Designing a nanobody against a Sphingomonas DUF2958 protein

This site poses a problem of mixed chemistry. Acidic and basic side chains lie close together among leucines and a phenylalanine, across helix, strand and loop, so a binder must pair with charges while also covering nonpolar surface. The target is a DUF2958 domain-containing protein from Sphingomonas, and the sequence may be just one domain of it. All structures and binding effects here are inferred by computation, not observed.

Target sequence: MTLDLPTAILGALLENGEKTLAGIAHDPMPVVKLHCPDTGGIWLLAELDPRDPDRAFGLCDPLPGAPRVCTVSLAELGKFRGPLGLAIERDLLFQADRTLRAYGEGALAAGRIIA

Starting nanobody: QVQLQESGGGLVQTGGSLRLSCKASGRISSIDDMAWSRQAPGKQREFVASIRLSSGNTYYSGSVKGRFTVSRDNAKETVYLQMNDLKPEDSAVYYCAAIQDEGYSWRGRLKKYWGRGTQVTVSS

Modelled complex:
């Protein structure tokens, strides 16, 4: 099984990745929030690598308590099942209100992602 | 460390074609990808196309897909950009880049080496 990300979300993630490849200094807003109901893990993703669109970049805290900037495989996230057998899900209500860096700074201060 | 020199730019009419070249020299064995970007006056630089040197896999921005083709020579020292069906919107300075993939992060993005650029001007 794979994560089911809408085309608009994939396009926005790829557009941010293209800016990175073009050498543009930017601090994008997270495009999508993922969470694992079983573990409480959170991922705020902002870019896909256009050269390898399985590689996503963002702020991650998969075992809550240690948020960090990360690279993750979308295919691996789609295969993951928590201890109750639950998959990682997209937070349909998420709307970013600050940049990825700002979320990261807040997360470091709080010891968890606040989104 | 890595030096890049673009060539092949010039003036061309709408609908015409140009072929850009980028020759890499220096420590090229560590380079994962070669890419093309462009910048028009008053606009932000934008990604155009890239090629993974090991596999030949290519990626194109939506604005050029189907019209532009990136390729490499057998020695992997030169990368080409074939630009067909050119439009005035394609007018820009085209830059070649060599990319060493250090992984994405907020503090350390891709290590890139840039050429000096070559002007492409598309007239109506």
């Amino acid at each position: 099984m794979t994560l089911d990300l809408p085309t608009a979300i994939l396009g926005a993630l790829l557009e941010n990745g293209e800016k990175t490849l073009a050498g543009i200094a930017h601090d994008p807003m997270p495009v999508v929030k993922l969470h694992c109901p079983d573990t409480g893990g959170i991922w705020l993703l902002a870019e896909l690598d256009p050269r390898d669109p399985d590689r996503a970049f963002g702020l991650c805290d998969p075992l809550p308590g240690a948020p960090r900037v990360c690279t993750v495989s979308l295919a691996e996230l789609g295969k993951f099942r928590g201890p109750l057998g639950l998959a990682i899900e997209r937070d349909l209500l998420f709307q970013a209100d600050r940049t990825l860096r700002a979320y990261g700074e807040g997360a470091l201060a709080a010891g968890r992602i606040i989104a | 460390q890595v030096q890049l020199q673009e060539s092949g730019g010039g003036l061309v009419q709408t609908g015409g074609s140009l072929r850009l070249s980028c020759k890499a020299s220096g420590r090229i064995s560590s380079i994962d990808d070669m890419a093309w970007s462009r910048q028009a006056p008053g606009k932000q630089r934008e990604f155009v196309a890239s090629i993974r040197l090991s596999s030949g896999n290519t990626y194109y921005s939506g604005s050029v897909k189907g019209r532009f083709t990136v390729s490499r020579d057998n020695a992997k020292e030169t990368v080409y950009l074939q630009m067909n069906d050119l439009k005035p919107e394609d007018s820009a300075v085209y830059y070649c880049a060599a990319i060493q993939d250090e992984g994405y992060s907020w503090r350390g993005r891709l290590k890139k080496y840039w050429g000096r650029g070559t002007q492409v001007t598309v007239s109506s």

Numbering runs sequentially along each chain and follows no antibody scheme. At the start, the binder's Asp33 forms a salt bridge with target Arg51, and its Asp101 with target Arg51 and Arg55. Binder Tyr59 rests on target Pro50, while framework residues meet the helix around target Leu21. Every change is made in the binder and judged against the incumbent, the best design so far.

Trial 1. In which direction do D101E and S105D, both in CDR3, shift affinity? Prediction: upward. Glu101 keeps the salt bridges to target Arg51 and Arg55, and in this model no longer sits near the like-charged target Asp49. Ser105 had no steady contact, whereas Asp105 grazes target Thr71. The longer glutamate may place its charge better, but the two changes cannot be credited separately. This variant becomes the incumbent.

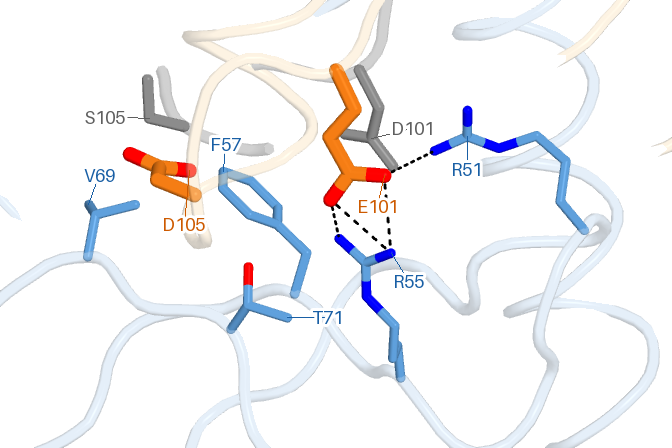
D101E and S105D near target Arg51, Arg55 and Thr71, with old side chains gray, new ones orange and target residues blue. These views use one predicted model apiece and draw its polar contacts as dashes; some don't hold up in repeat predictions, and the text doesn't count them.

Trial 2. Is the variant with D33E in CDR1 and R107Q in CDR3 a stronger binder? Prediction: no, much weaker. It has no reliable docked position. In the incumbent, Asp33 pairs with target Arg51, while Arg107 lies against target Glu47 and Phe57, forms a salt bridge with Glu47 and hydrogen bonds to the His26 backbone. Glutamate moves one charge outward and glutamine removes the other, and either could be responsible.

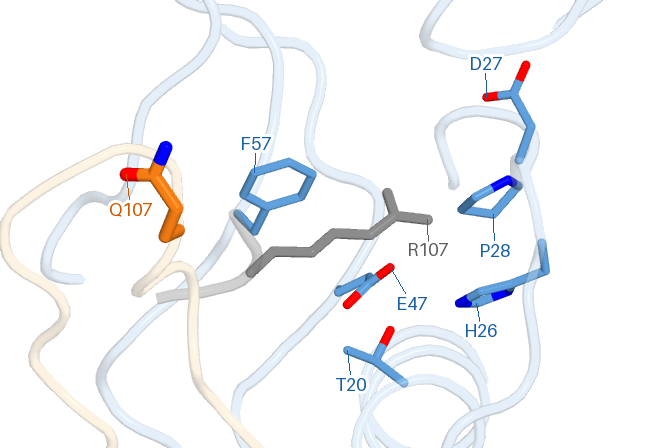
R107Q, overlaid on the incumbent's pose, near target His26, Glu47 and Phe57.

Trial 3. Do G103D and W106R, in CDR3, improve binding? Prediction: no, binding declines. Neither glycine nor aspartate at 103 touches the target steadily. Trp106 lay against target Thr20, Leu21, Asp49, Arg55 and Thr71, but Arg106 finds no lasting partner, and binder Arg107 also loses its hold on target His26 and Glu47. Losing the broad indole ring is a plausible cause, although replacing glycine could also distort the loop.

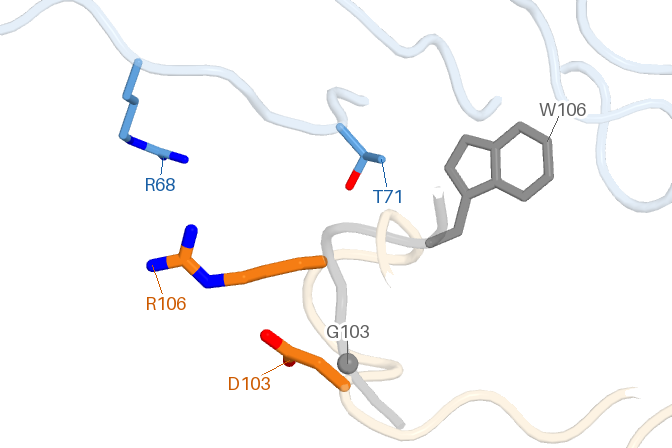
W106R and G103D near target Arg68 and Thr71, with the incumbent overlaid on the variant's pose.

Trial 4. Which word fits binding with D33V in CDR1 and Y59W in CDR2, stronger or weaker? Prediction: weaker, by a wide margin. The binder cannot be placed with confidence. Valine lacks the charge that Asp33 offered target Arg51. Tyr59 hydrogen bonded to target Glu18 and rested on Glu18 and Pro50, whereas tryptophan is bulkier and has no hydroxyl. The two effects remain entangled.

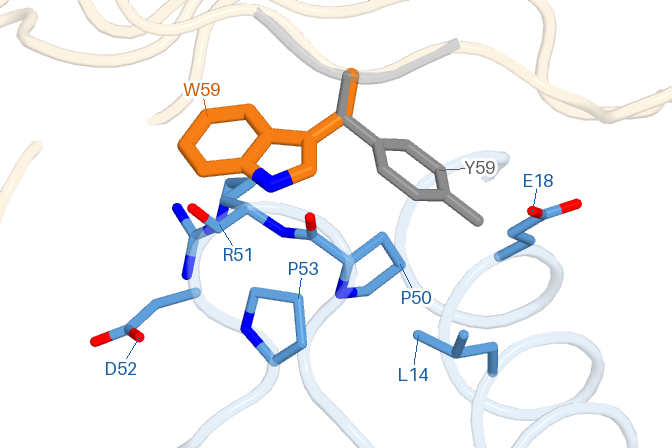
Y59W, overlaid on the incumbent's pose, near target Leu14, Glu18 and Pro50.

Trial 5. How does W106K affect the thermodynamic favourability of binding? Prediction: it falls steeply. No dependable complex emerges, and this time position 106 alone is responsible. A thin, flexible lysine probably cannot cover the surface that tryptophan spans between target Thr20 and Thr71. Its charge might suit target Asp49, but would also lie near Arg55.

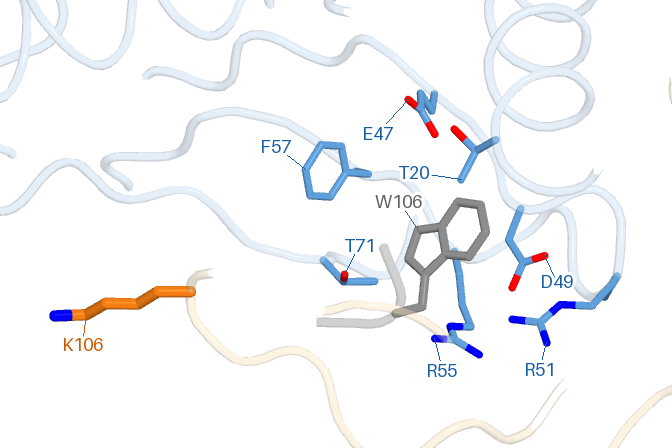
W106K, overlaid on the incumbent's pose, near target Thr20, Asp49, Arg55 and Thr71.

Trial 6. Would R52V, in CDR2, compromise the binder's hold? Prediction: yes, severely. Arg52 sits near target Arg51 and Arg55, so removing it might seem to relieve repulsion, yet the valine variant has no convincing bound arrangement. The contacts do not explain this. Arg52 may help to organise the binder's own loops.

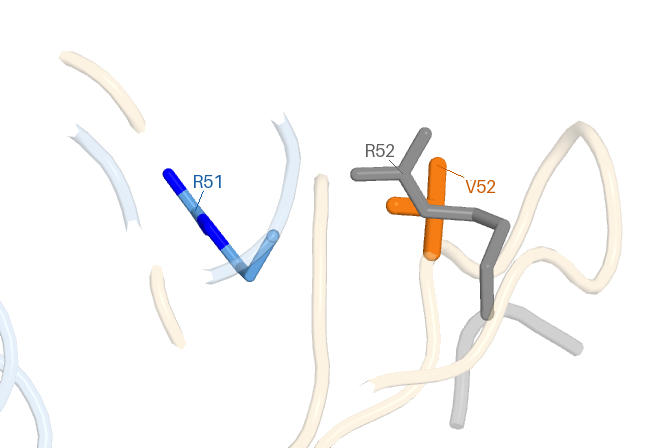
R52V near target Arg51.

Trial 7. Which way do I99E and L110F, in CDR3, move affinity? Prediction: sharply downward. The position of the binder becomes uncertain. Ile99 lay against target Arg51, and Leu110 only brushed target Leu21 and Arg51. Glutamate might seem a natural partner for arginine, but it replaces a nonpolar support and adds to the nearby acids, while phenylalanine may crowd the loop. Neither change is isolated.

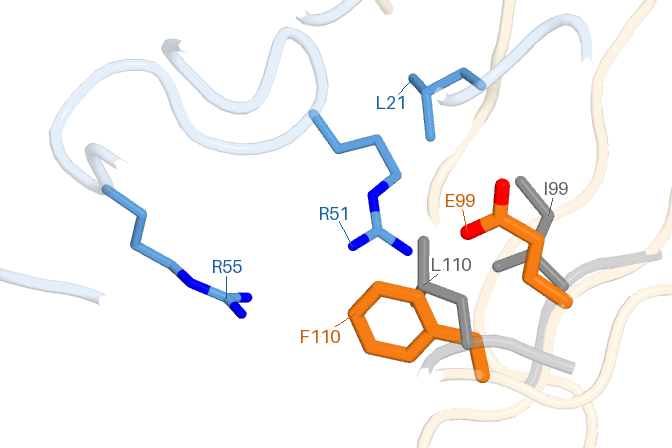
L110F and I99E, overlaid on the incumbent's pose, near target Leu21, Arg51 and Arg55.

Trial 8. Does Y59R make a stronger binder? Prediction: no, a far weaker one. Arginine could in principle pair with target Glu18, but no trustworthy docking results. Tyrosine offers Glu18 a hydroxyl and target Pro50 a flat ring, and opposite charge apparently cannot replace that fit.

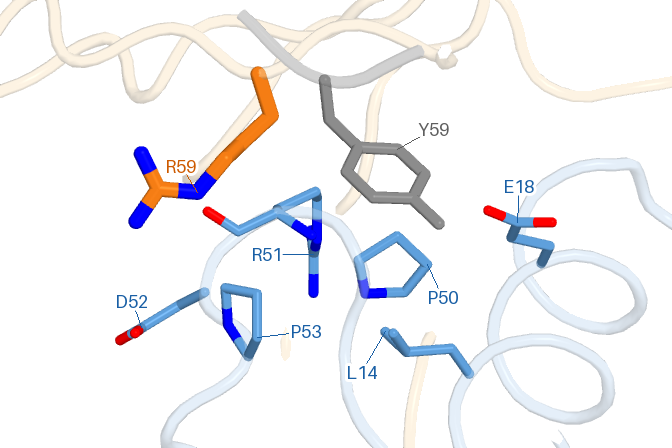
Y59R near target Leu14, Glu18 and Pro50.

Trial 9. Compared with the incumbent, does D33S improve binding? Prediction: no, it worsens. Ser33 hydrogen bonds to target Arg51 but gives up aspartate's salt bridge and packing. The binder's neighbouring Asp32 picks up a salt bridge to Arg51, while its Arg107 stops packing against target Glu47. The substitute pairing seems to compensate only in part.

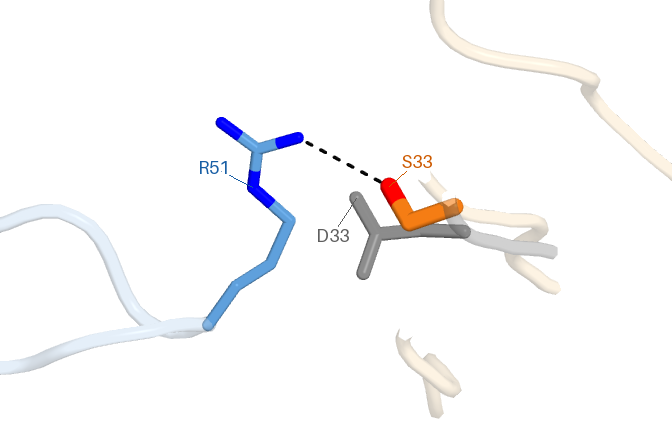
D33S near target Arg51.

Trial 10. Is binding stronger or weaker with R107T? Prediction: much weaker. The variant settles into no credible complex. Threonine is neutral, and probably too short to reach target Glu47 or lie along Phe57 as arginine does.

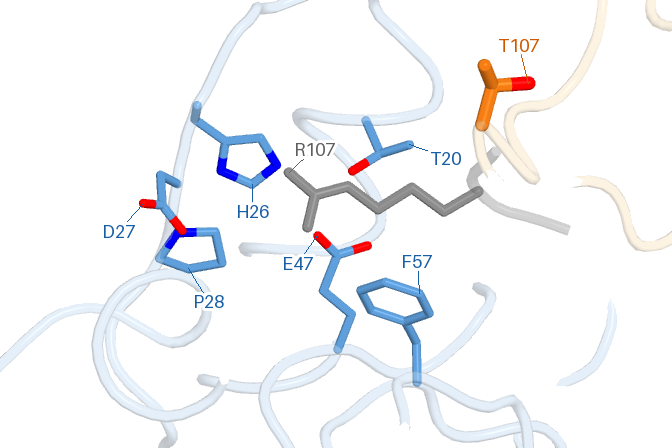
R107T, overlaid on the incumbent's pose, near target His26, Glu47 and Phe57.

Trial 11. What do Y59H and R107K do to the favourability of binding? Prediction: it drops greatly. His59 retains tyrosine's contacts with target Glu18 and Pro50. Lys107 keeps the Glu47 salt bridge and the packing on Glu47 and Phe57, and adds target Thr20, but loses the His26 backbone bond. Binder Trp106 gains contact with target Leu48. Such modest differences do not account for so large a loss.

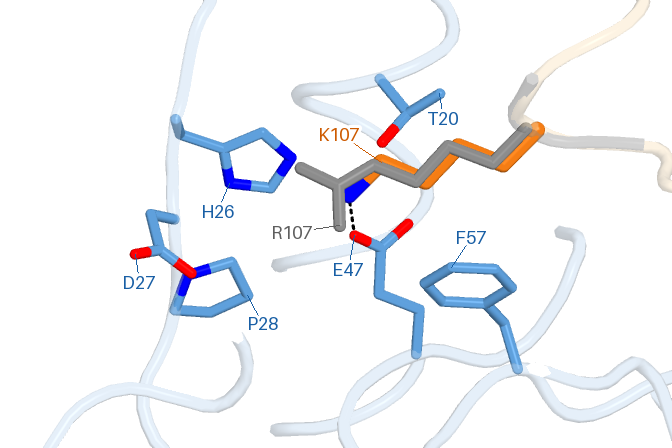
R107K near target Thr20, His26, Glu47 and Phe57.

Trial 12. Would R107K with L110T loosen the binder's grip? Prediction: yes, greatly. Here Lys107 merely skims target Phe57, with no bond to Glu47 or His26, and Thr110 loses leucine's light touch on target Leu21 and Arg51. Lysine kept its salt bridge in trial 11, which suggests that Leu110 may help to position the loop.

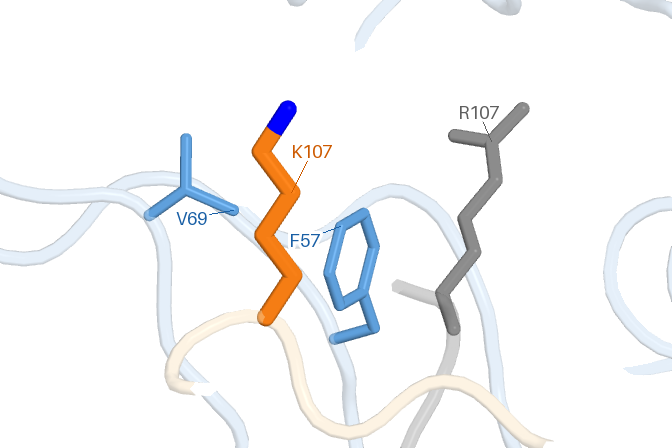
R107K near target Phe57 and Val69, with the incumbent overlaid on the variant's pose.

Trial 13. In which direction does R107G shift affinity? Prediction: far downward. The bound position is again unresolved. Glycine has no side chain to offer target Glu47 or Phe57, and its flexibility may also slacken CDR3.

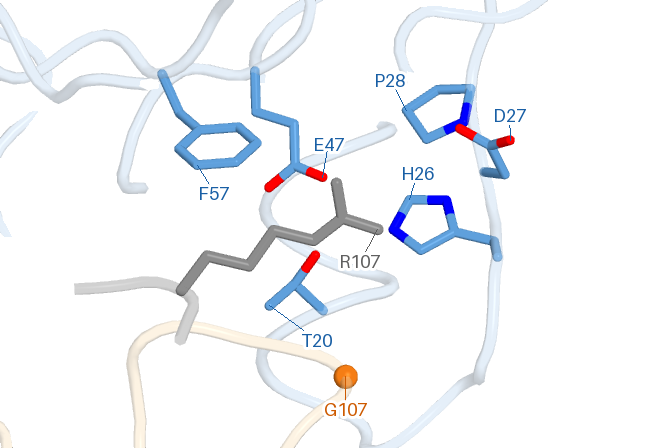
R107G, overlaid on the incumbent's pose, near target His26, Glu47 and Phe57.

Trial 14. Is the variant with W106F and R107V a stronger binder? Prediction: no, far weaker. It yields no reliable complex. Phenylalanine is aromatic but covers less than tryptophan, and valine cannot form a salt bridge with target Glu47. Other short, neutral replacements at 107 were very costly alone, so this says little about Phe106 itself.

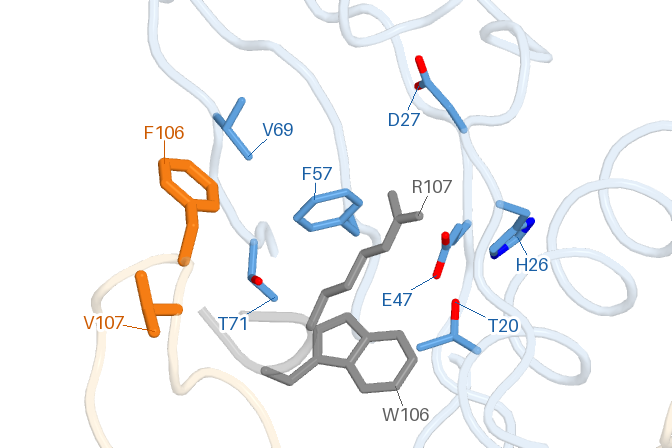
W106F and R107V, overlaid on the incumbent's pose, near target Thr20, Glu47, Phe57 and Thr71.

Trial 15. Does Y59H on its own improve binding? Prediction: no, binding declines steeply. Histidine still hydrogen bonds to target Glu18 and rests on Glu18 and Pro50, so the contacts offer no explanation. Its smaller, more polar ring may fit less well. This change would be enough to account for the loss in trial 11.

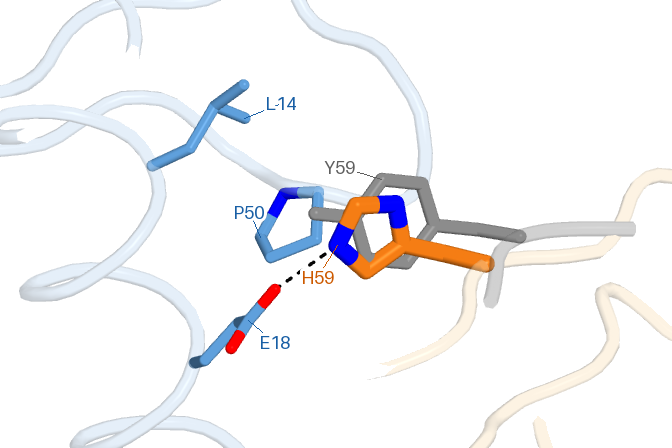
Y59H near target Leu14, Glu18 and Pro50.

Trial 16. Stronger or weaker: which describes binding with R107K alone? Prediction: stronger. Lysine gives up the bond to the target's His26 backbone but keeps the Glu47 salt bridge and the packing on Glu47 and Phe57. Binder Tyr104 now lies against target Arg55, and Asp105 hydrogen bonds to target Thr71, so the slimmer cation may let the loop seat better. The losses in trials 11 and 12 therefore point to the accompanying changes. This variant becomes the incumbent.

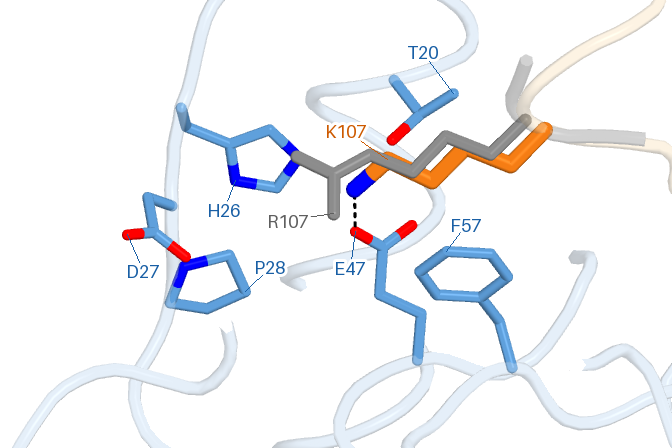
R107K near target His26, Glu47 and Phe57.

Trial 17. How do D33G and Y59R affect the favourability of binding? Prediction: it goes down a long way. No well-defined complex is found. Glycine removes the acid that paired with target Arg51, and arginine removes the tyrosine that met target Glu18 and Pro50. Y59R was already very damaging alone, so the share due to D33G is unknown.

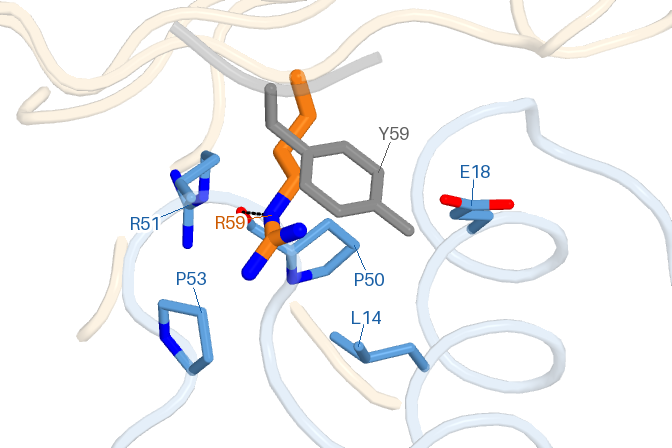
Y59R near target Glu18, Pro50 and Arg51.

The best design overall comes from trial 16 and carries D101E, S105D and R107K. It is predicted to bind far better than the starting nanobody, with a confidently modelled interface.

Final sequence: QVQLQESGGGLVQTGGSLRLSCKASGRISSIDDMAWSRQAPGKQREFVASIRLSSGNTYYSGSVKGRFTVSRDNAKETVYLQMNDLKPEDSAVYYCAAIQEEGYDWKGRLKKYWGRGTQVTVSS

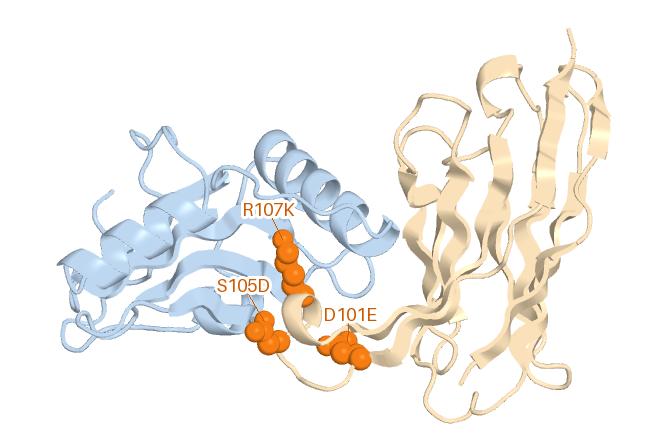
The final complex, with the target pale blue, the binder pale orange and the side chains that differ from the start as orange spheres.

The predictions favour a binder that meets target Arg51 and Arg55 with acids: aspartate at 33 and glutamate at 101. Glu101 arrived together with Asp105, which hydrogen bonds to target Thr71, and it again lies near target Asp49 in the final model, so relief of repulsion is a doubtful explanation for that gain. Position 107 is best served by a long cation that reaches target Glu47 and lies along Phe57, with lysine ahead of arginine. Tryptophan at 106 supplies broad packing, finally against target Thr20, Leu48, Asp49, Arg55, Phe57 and Thr71, and tyrosine at 59 suits target Glu18 and Pro50. Binder framework residues Gln44, Arg45, Phe47 and Trp114 cover the stretch from target Glu18 to Ile24, but were never varied.

The predictions also favour keeping the binder's Arg52 despite its like-charged neighbours and, more tentatively, Ile99 and Leu110. They argue against short, neutral side chains at 33 or 107, cations at 106, and histidine or arginine at 59.